# Side-chain replacements in a nanobody against the leucine-responsive regulatory protein Lrp

The target was the bacterial leucine-responsive regulatory protein Lrp, a transcriptional regulator of the Lrp/AsnC family.

Target sequence: MDKIDLQILQILQKKARIPNVEVARTIGMAPSAVLERIKKLEASGVIQGYEVRLNADMFHRAMVAFIEITVSDPVDFPEIGDALAAIDQVQEVHYLAGQDCLMIKLRVKDNRELESLLLTRINNIQAVSSTRTRIALSTFKESAKIAIDITS

Starting nanobody, numbered sequentially along the chain: EVQLLESGGGEVQPGGSLRLSCAASGFTSDLSYESWYRQAPGKQREWVSTIKYDGETLYAESVKGRFTISRDNAKNTLYLQMSSLRAEDTAVYYCAKLVPPFSGGELEIRPYWGQGTLVTVKP

Structure prediction before any mutation:
């Protein structure tokens, strides 16, 4: 992956719906060469996909919660992680070092939706020994961008 | 300390009825979720029904209209009245108490489980 690829990725992280001709103008390349590089980045898995960023308030899903999930047997973490990842309201599932637990981030409408998920989807998992929930009062930054270092 | 003991399981014909009971002991707080879950052979445990501390009842879609959860506070006993039973209802049924201690701005829920009671609906 060369400097030109990194420049393309930086542009795409700012504006994924940018026309190839505009990318080409910015980096000084032919549009066909930009398209070829993007296709290669997609085929290699460097670009994993494209998503829209939605305003959660417009969908009444402004509550962000983090749930720490303690399990009785760590051998079950992969199965539990997959079950949690299947929940549409769950945006992230992580196995945390040091505490031997799963941490999930989810976005819900209100306390009733959070309660329903705990009852029907999380406690449904046999190996879960406890959950601990923290509700975010404010979100100062929420970003999936990867810092790209383009050195001269 | 909480102990949960289920009873009332058994064999029944399709369309039949059973009443499950769950006697709780060693528990003095009213702030809990009391639930029934079930596990059929070879399947993951499935939520069936919950009665909340304020009396609100919740049901899985698969049992809505056929099962009724209730609680007798004087006897500290949770019930599941099952009717119109089907072969698909065959499972080990577990009662659970989900106890939400609240401290320091964190919500912790600890589930306590019974040992289960078998319900078999004959084919």
């Amino acid at each position: 992956m060369d400097k030109i690829d990194l420049q393309i990725l930086q542009i795409l992280q700012k504006k994924a719906r940018i026309p190839n001709v505009e990318v080409a103008r910015t980096i000084g390349m032919a549009p066909s060469a930009v398209l070829e590089r993007i296709k290669k980045l997609e085929a290699s898995g460097v670009i994993q996909g494209y998503e829209v960023r939605l305003n959660a308030d417009m969908f009444h899903r402004a509550m962000v919660a983090f749930i720490e999930i303690t399990v009785s047997d760590p051998v079950d973490f992969p199965e539990i992680g997959d079950a949690l990842a299947a929940i549409d309201q769950v945006q992230e599932v992580h196995y945390l070092a040091g505490q031997d637990c799963l941490m999930i981030k989810l976005r819900v409408k209100d306390n009733r939706e959070l309660e329903s998920l705990l009852l029907t989807r999380i406690n449904n998992i046999q190996a879960v020994s406890s959950t601990r929930t923290r509700i975010a009062l404010s979100t100062f930054k929420e970003s999936a961008k990867i810092a790209i270092d383009i050195t001269s | 300390e909480v102990q949960l003991l289920e009873s009332g399981g058994g064999e029944v014909q399709p369309g039949g009825s059973l009443r499950l009971s769950c006697a709780a002991s060693g528990f003095t707080s009213d702030l809990s979720y009391e639930s029934w879950y079930r596990q059929a052979p070879g399947k993951q445990r499935e939520w069936v029904s919950t009665i909340k501390y304020d009396g609100e009842t919740l049901y899985a879609e698969s049992v809505k209209g056929r099962f009724t959860i209730s609680r007798d506070n004087a006897k500290n006993t949770l019930y599941l009245q099952m009717s119109s039973l089907r072969a698909e209802d065959t499972a080990v049924y577990y009662c659970a108490k989900l106890v939400p201690p609240f401290s320091g701005g964190e919500l912790e829920i600890r589930p306590y489980w019974g040992q289960g009671t078998l319900v078999t609906v004959k084919p």

All structures and binding effects described here were computed, and experiments might show something different.

## K52F

Replacing the binder's Lys52 in CDR2 with phenylalanine made predicted affinity fall sharply. The lysine had lain against Glu115 on a target helix and formed a salt bridge with it, despite the like charge of target Arg112 nearby. With phenylalanine, the nanobody could not be placed reliably on the target. The salt bridge was probably worth more than any relief from repulsion, and Lys52 was kept.

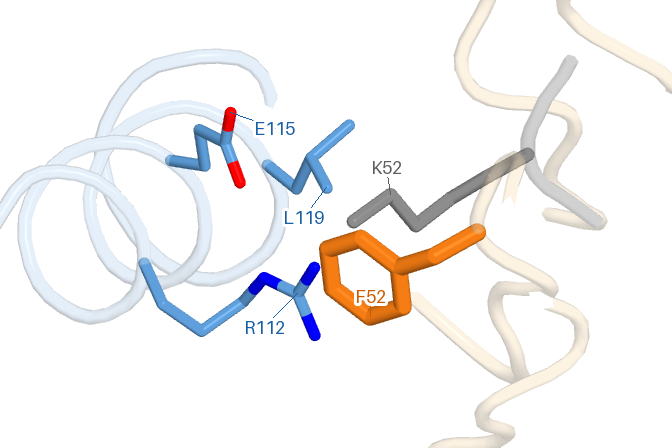
K52F is shown with target Arg112, Glu115 and Leu119, with the old side chain in gray, the new one in orange and target residues in blue. The close-ups each come from a single predicted structure, whose polar contacts are dashed; the discussion ignores those that don't recur across predictions.

## G104L

The CDR3 replacement G104L left predicted affinity essentially unchanged. Neither glycine nor leucine made a lasting contact with the target. Nearby, binder Glu106 lost its salt bridge and packing with target Arg134, which suggested that this pairing was not critical. The leucine was not carried forward.

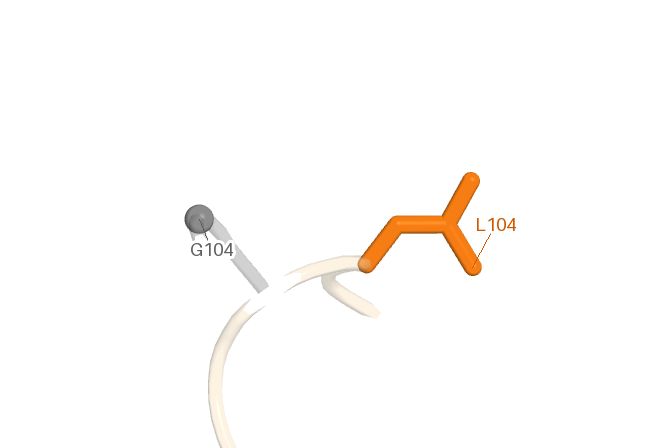
G104L is shown with the old binder laid onto the new pose and no target residue close enough to draw.

## K52D

Aspartate at binder position 52 was computed to be strongly unfavorable. No dependable binding geometry emerged, so its contacts could not be read. In the original arrangement, a carboxylate here would have faced the negative charge of target Glu115 in place of a salt bridge. Together with K52F, this pointed to a need to complement Glu115 ahead of target Arg112. The starting design remained the best so far.

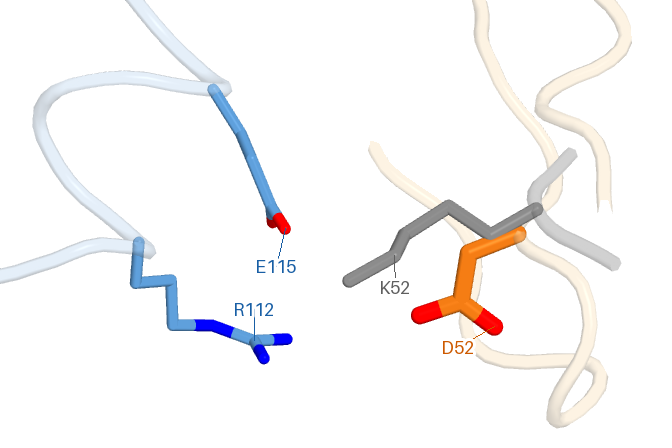
K52D is shown beside target Arg112 and Glu115.

## E108H

With E108H in CDR3, predicted affinity stayed about level. The binder's glutamate had formed a salt bridge with Arg132 on a target strand, whereas histidine hydrogen-bonded to that arginine and rested against it. The new interactions may have compensated for the lost charge pair. Glu108 stayed in place.

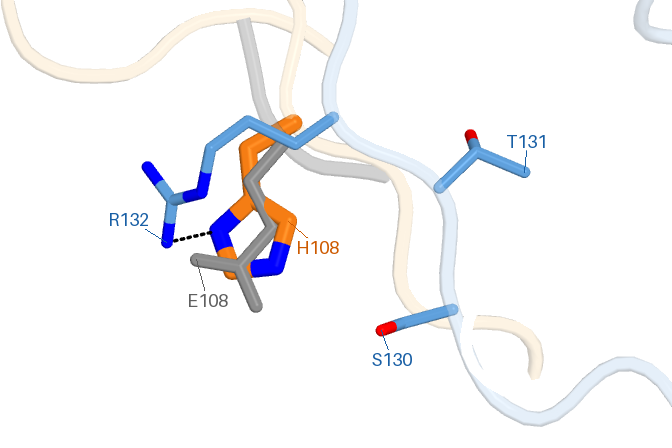
E108H is shown with target Ser130, Thr131 and Arg132.

## S35G/K52F

Combining S35G in CDR1 with K52F was predicted to impair binding. Binder Ser35 had only grazed target Leu119, while Lys52 had supplied the salt bridge to target Glu115. The decline was smaller than with K52F alone, but the modelled complex was again too uncertain to show what glycine had changed. Both replacements were set aside.

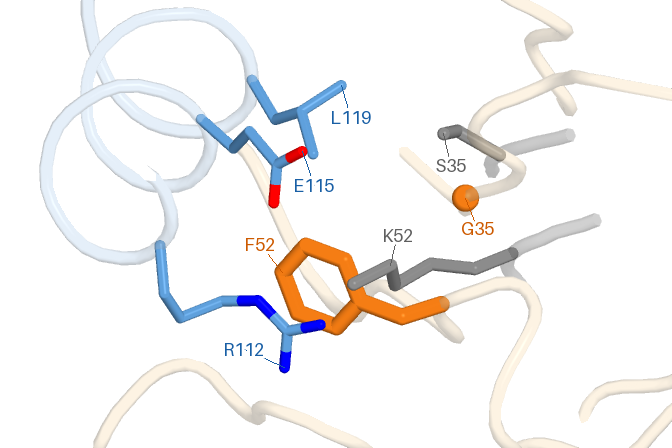
S35G/K52F is shown near target Arg112, Glu115 and Leu119.

## T57I/L107M

Predicted affinity rose when T57I in CDR2 was paired with L107M in CDR3. Binder position 57 had no persistent target contact before or after. At position 107, methionine kept the hydrogen bond that leucine had made between its main chain and that of target Thr133. These contacts did not explain the gain, and neither replacement could be credited separately. The variant became the best design so far.

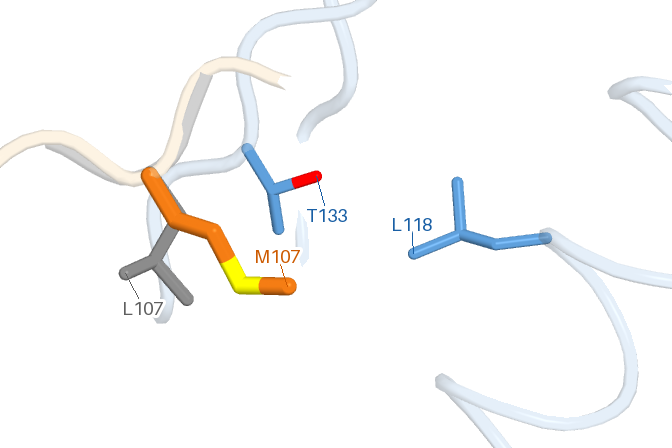
L107M is shown with target Leu118 and Thr133.

## L98F/F102L

On this new background, the CDR3 pair L98F/F102L decreased predicted affinity. Phenylalanine at binder position 98 leaned against Asn123 in a target loop, as leucine had, and position 102 engaged the target steadily with neither side chain. The larger ring may have fitted less well beside Asn123, or Phe102 may have supported the binder's loop, but the contacts did not settle this. The pair was dropped.

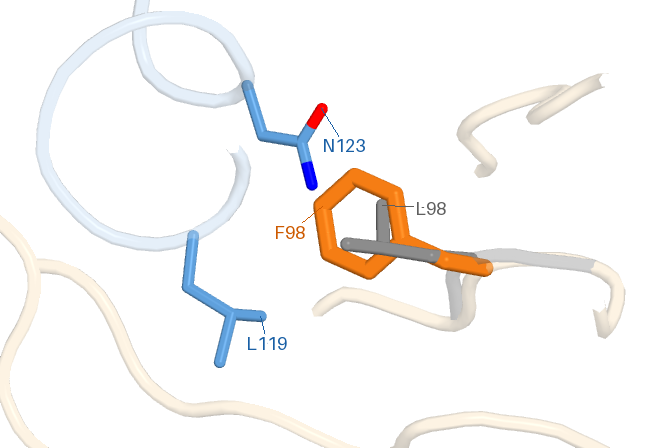
L98F is shown with target Leu119 and Asn123.

## P100V

Exchanging Pro100 in CDR3 for valine was predicted to improve binding. Neither residue held a contact with the target, but binder Ile109 now settled against target Leu118. Proline restricts the backbone, so its removal may have let the loop bring these hydrophobic side chains together. Val100 joined Ile57 and Met107 in the best design so far.

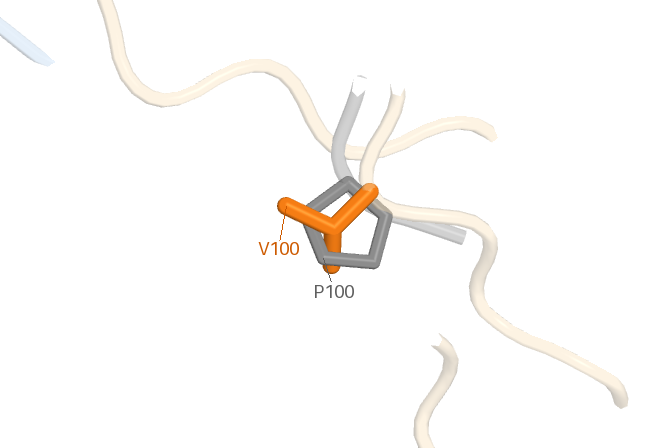
P100V is shown with no target residue near enough to be drawn.

## I109F/R110Q

The double replacement I109F/R110Q in CDR3 was computed to be unfavorable. Binder Phe109 preserved both the contact with target Leu118 and the main-chain hydrogen bond to target Thr131. Binder Arg110 had sat near the like charge of target Arg132, while glutamine only brushed target Ser129. Removing that repulsion might have been expected to help, so a poorer fit of the aromatic ring was one possible cause, though the two effects were not separated. Neither replacement was retained.

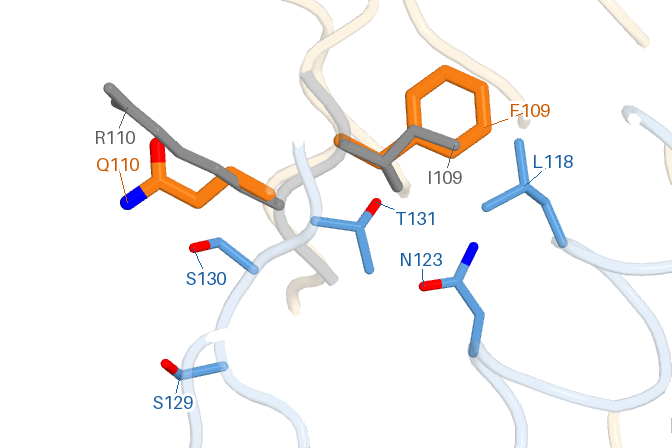
I109F/R110Q is shown with target Leu118, Asn123, Ser129, Ser130 and Thr131.

## Y33H

Predicted affinity fell steeply with Y33H in CDR1. The binder's tyrosine had hydrogen-bonded to target Glu115 and lain across both Glu115 and Leu119 on the helix. Histidine kept a hydrogen bond and the Leu119 contact but no longer packed against Glu115. A hydrogen bond was apparently not enough without the reach and surface of the larger ring, and Tyr33 was kept.

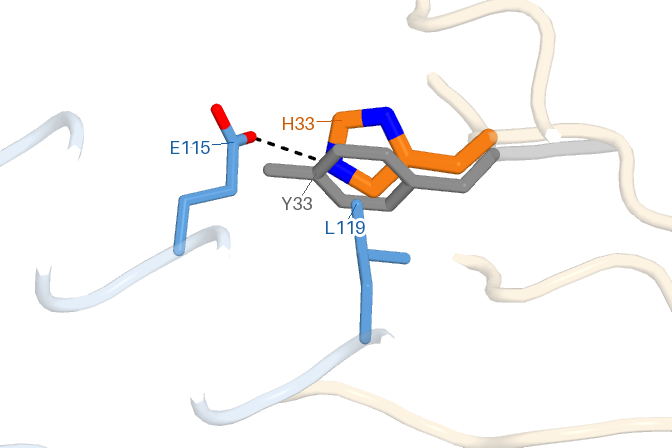
Y33H is shown beside target Glu115 and Leu119.

## Y33F/L98F

The variant Y33F/L98F was predicted to impair binding severely. Lacking the hydroxyl, binder Phe33 still touched target Glu115 but lost the hydrogen bond and the contact with target Leu119. Binder Phe98 remained against target Asn123. Elsewhere, binder Gln39 gained a hydrogen bond to target Gln126, and binder Ile109 parted from target Leu118. The result was consistent with a role for the tyrosine hydroxyl, although L98F had already appeared in an unfavorable pair and may have contributed. The best design so far was unchanged.

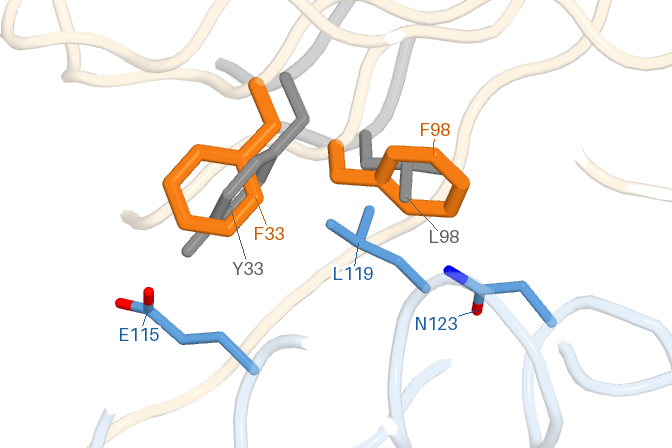
Y33F/L98F is shown with target Glu115, Leu119 and Asn123.

## Y33L/E108H

Pairing Y33L with E108H brought a large decrease in predicted affinity. Binder Leu33, shorter than tyrosine and without a polar group, scarcely reached target Glu115 and Leu119. Binder His108 again traded the salt bridge with target Arg132 for a hydrogen bond, and the contact between binder Ile109 and target Leu118 disappeared. Because E108H alone had been about neutral in the starting design, Y33L was the likelier cause. The variant was discarded.

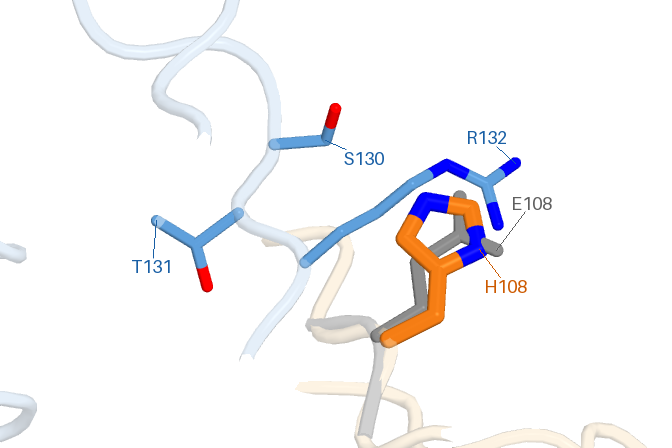
E108H is shown alongside target Ser130, Thr131 and Arg132.

## M107V/I109A

When M107V/I109A shortened two CDR3 side chains, predicted affinity fell. The main-chain hydrogen bonds to target Thr133 and Thr131 survived. However, valine lacked the packing against Thr133 that Met107 showed in the best design so far, and alanine did not reach target Leu118. A new hydrogen bond from binder Tyr37 to target Asn123 evidently did not compensate. Backbone pairing along this strand seemed to benefit from side-chain bulk, and Met107 and Ile109 were retained.

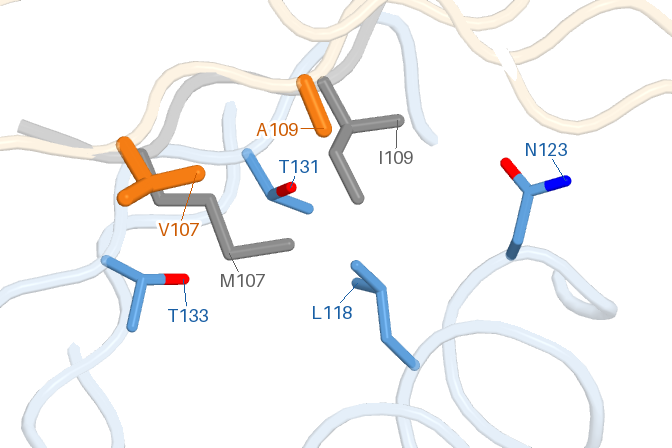
M107V/I109A is shown with target Leu118, Asn123, Thr131 and Thr133.

## P101K

Lysine in place of Pro101 in CDR3 increased predicted affinity. Neither side chain was in regular contact with the target, so no direct interaction accounted for the change. As with P100V, releasing a proline constraint may have helped the loop adopt its bound shape, although an effect of the added charge was also possible. Lys101 was carried forward in the new best design so far.

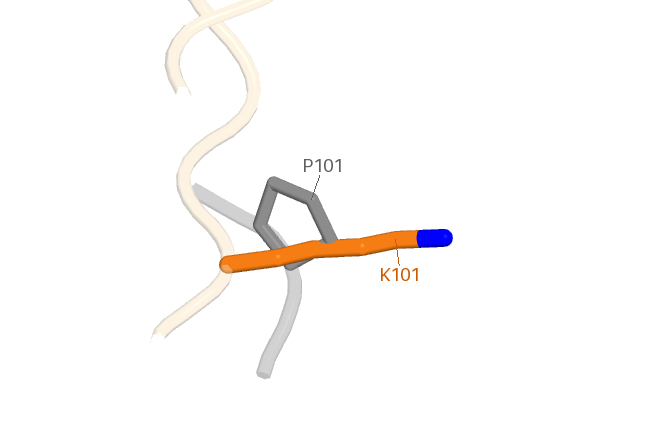
P101K is shown with no target residue within drawing distance.

## Y33R/L58H

Y33R in CDR1 together with L58H in CDR2 was computed to be highly unfavorable. Binder Arg33 formed a salt bridge with target Glu115 but gave up the tyrosine's packing against that residue and target Leu119. Binder Leu58 had lightly touched target Arg112 and Leu119, and histidine kept only the first of these contacts. Binder Lys52 also lost its packing against Glu115 and its closeness to Arg112. An added charge pair appeared to be a poor substitute for a close fit on the helix, though the share of L58H was unknown. Neither replacement was adopted.

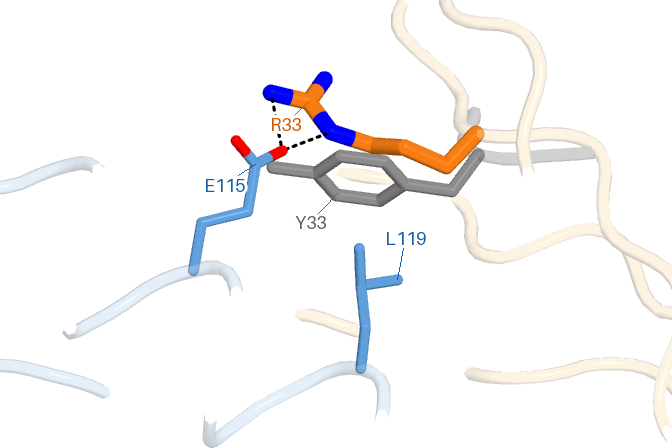
Y33R is shown with target Glu115 and Leu119.

## M107Y/P111Y

Introducing two tyrosines into CDR3 through M107Y/P111Y made predicted affinity fall markedly. Binder Tyr107 kept the backbone bond to target Thr133 and added packing there. Binder Pro111 had rested on target Ser129, whereas Tyr111 spread over target Asn123 and Val128 through Thr131, hydrogen-bonding to Asn123 and pairing its backbone with Ser129.

The framework contacts shifted as well. Binder Tyr37 moved from target Asn124 to Asn123, and binder Arg45 lost its hydrogen bonds to target Asn124 and Gln126. The added bulk may have unseated the framework from this target loop, at a cost greater than the new contacts repaid. The variant was not kept.

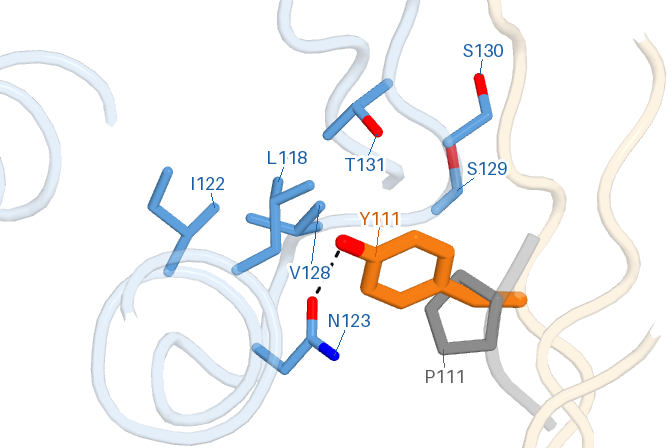
P111Y is shown with target Leu118, Ile122, Asn123 and Val128 through Thr131.

## E108H with Ile57, Val100, Lys101 and Met107

Made alone in the best design so far, E108H had no appreciable effect on predicted affinity. The binder's histidine stayed against target Arg132, this time with neither a salt bridge nor a hydrogen bond. The charge pair at this position therefore seemed dispensable, even without a polar bond to replace it. Glu108 was retained.

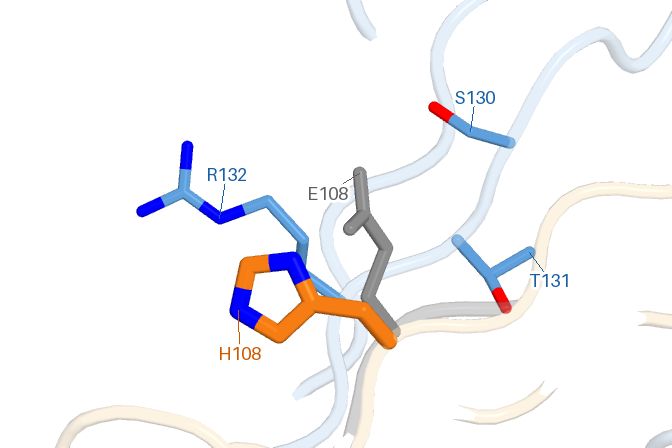
E108H is shown next to target Ser130, Thr131 and Arg132.

## T57I/P100V/P101K/L107M

The best design overall carried T57I/P100V/P101K/L107M. Its predicted affinity was far higher than that of the starting nanobody, and its interface was modelled with confidence.

Final sequence: EVQLLESGGGEVQPGGSLRLSCAASGFTSDLSYESWYRQAPGKQREWVSTIKYDGEILYAESVKGRFTISRDNAKNTLYLQMSSLRAEDTAVYYCAKLVVKFSGGEMEIRPYWGQGTLVTVKP

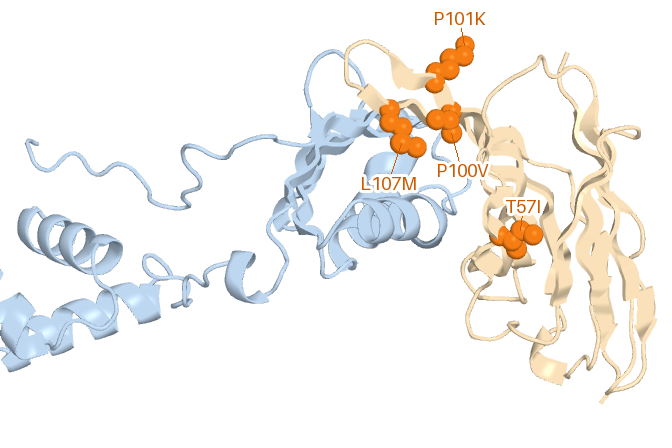
The whole final complex is shown with the target in pale blue, the binder in pale orange and the side chains that differ from the start as orange spheres.

## What the predictions favor against Lrp

At the target helix, the predictions favored tyrosine at binder position 33 and lysine at 52. Of the residues tried at 33, only tyrosine combined a hydrogen bond to target Glu115 with packing against both Glu115 and Leu119. Lysine supplied the complementary charge, and neither an aromatic nor an acidic residue could stand in for it.

Along the target strand, they favored CDR3 backbone pairing with Thr131 and Thr133, supported by medium-sized nonaromatic hydrophobic side chains: methionine at binder position 107 and isoleucine at 109, which reached target Leu118. Position 108 accepted glutamate or histidine against target Arg132. Away from the contact surface, valine at 100 and lysine at 101 were preferred to proline, possibly through loop shape.

Between helix and strand, binder Tyr37, Arg45 and Leu98 met the target loop at Asn123, Asn124 and Gln126. Variants with aromatic rings at binder positions 98, 107, 109 or 111 all lost predicted affinity, as did the one that trimmed 107 and 109, although each of these replacements came with a partner. On that evidence, the predictions favor keeping side chains there near their present size and avoiding extra contacts that disturb the framework's hold on the loop.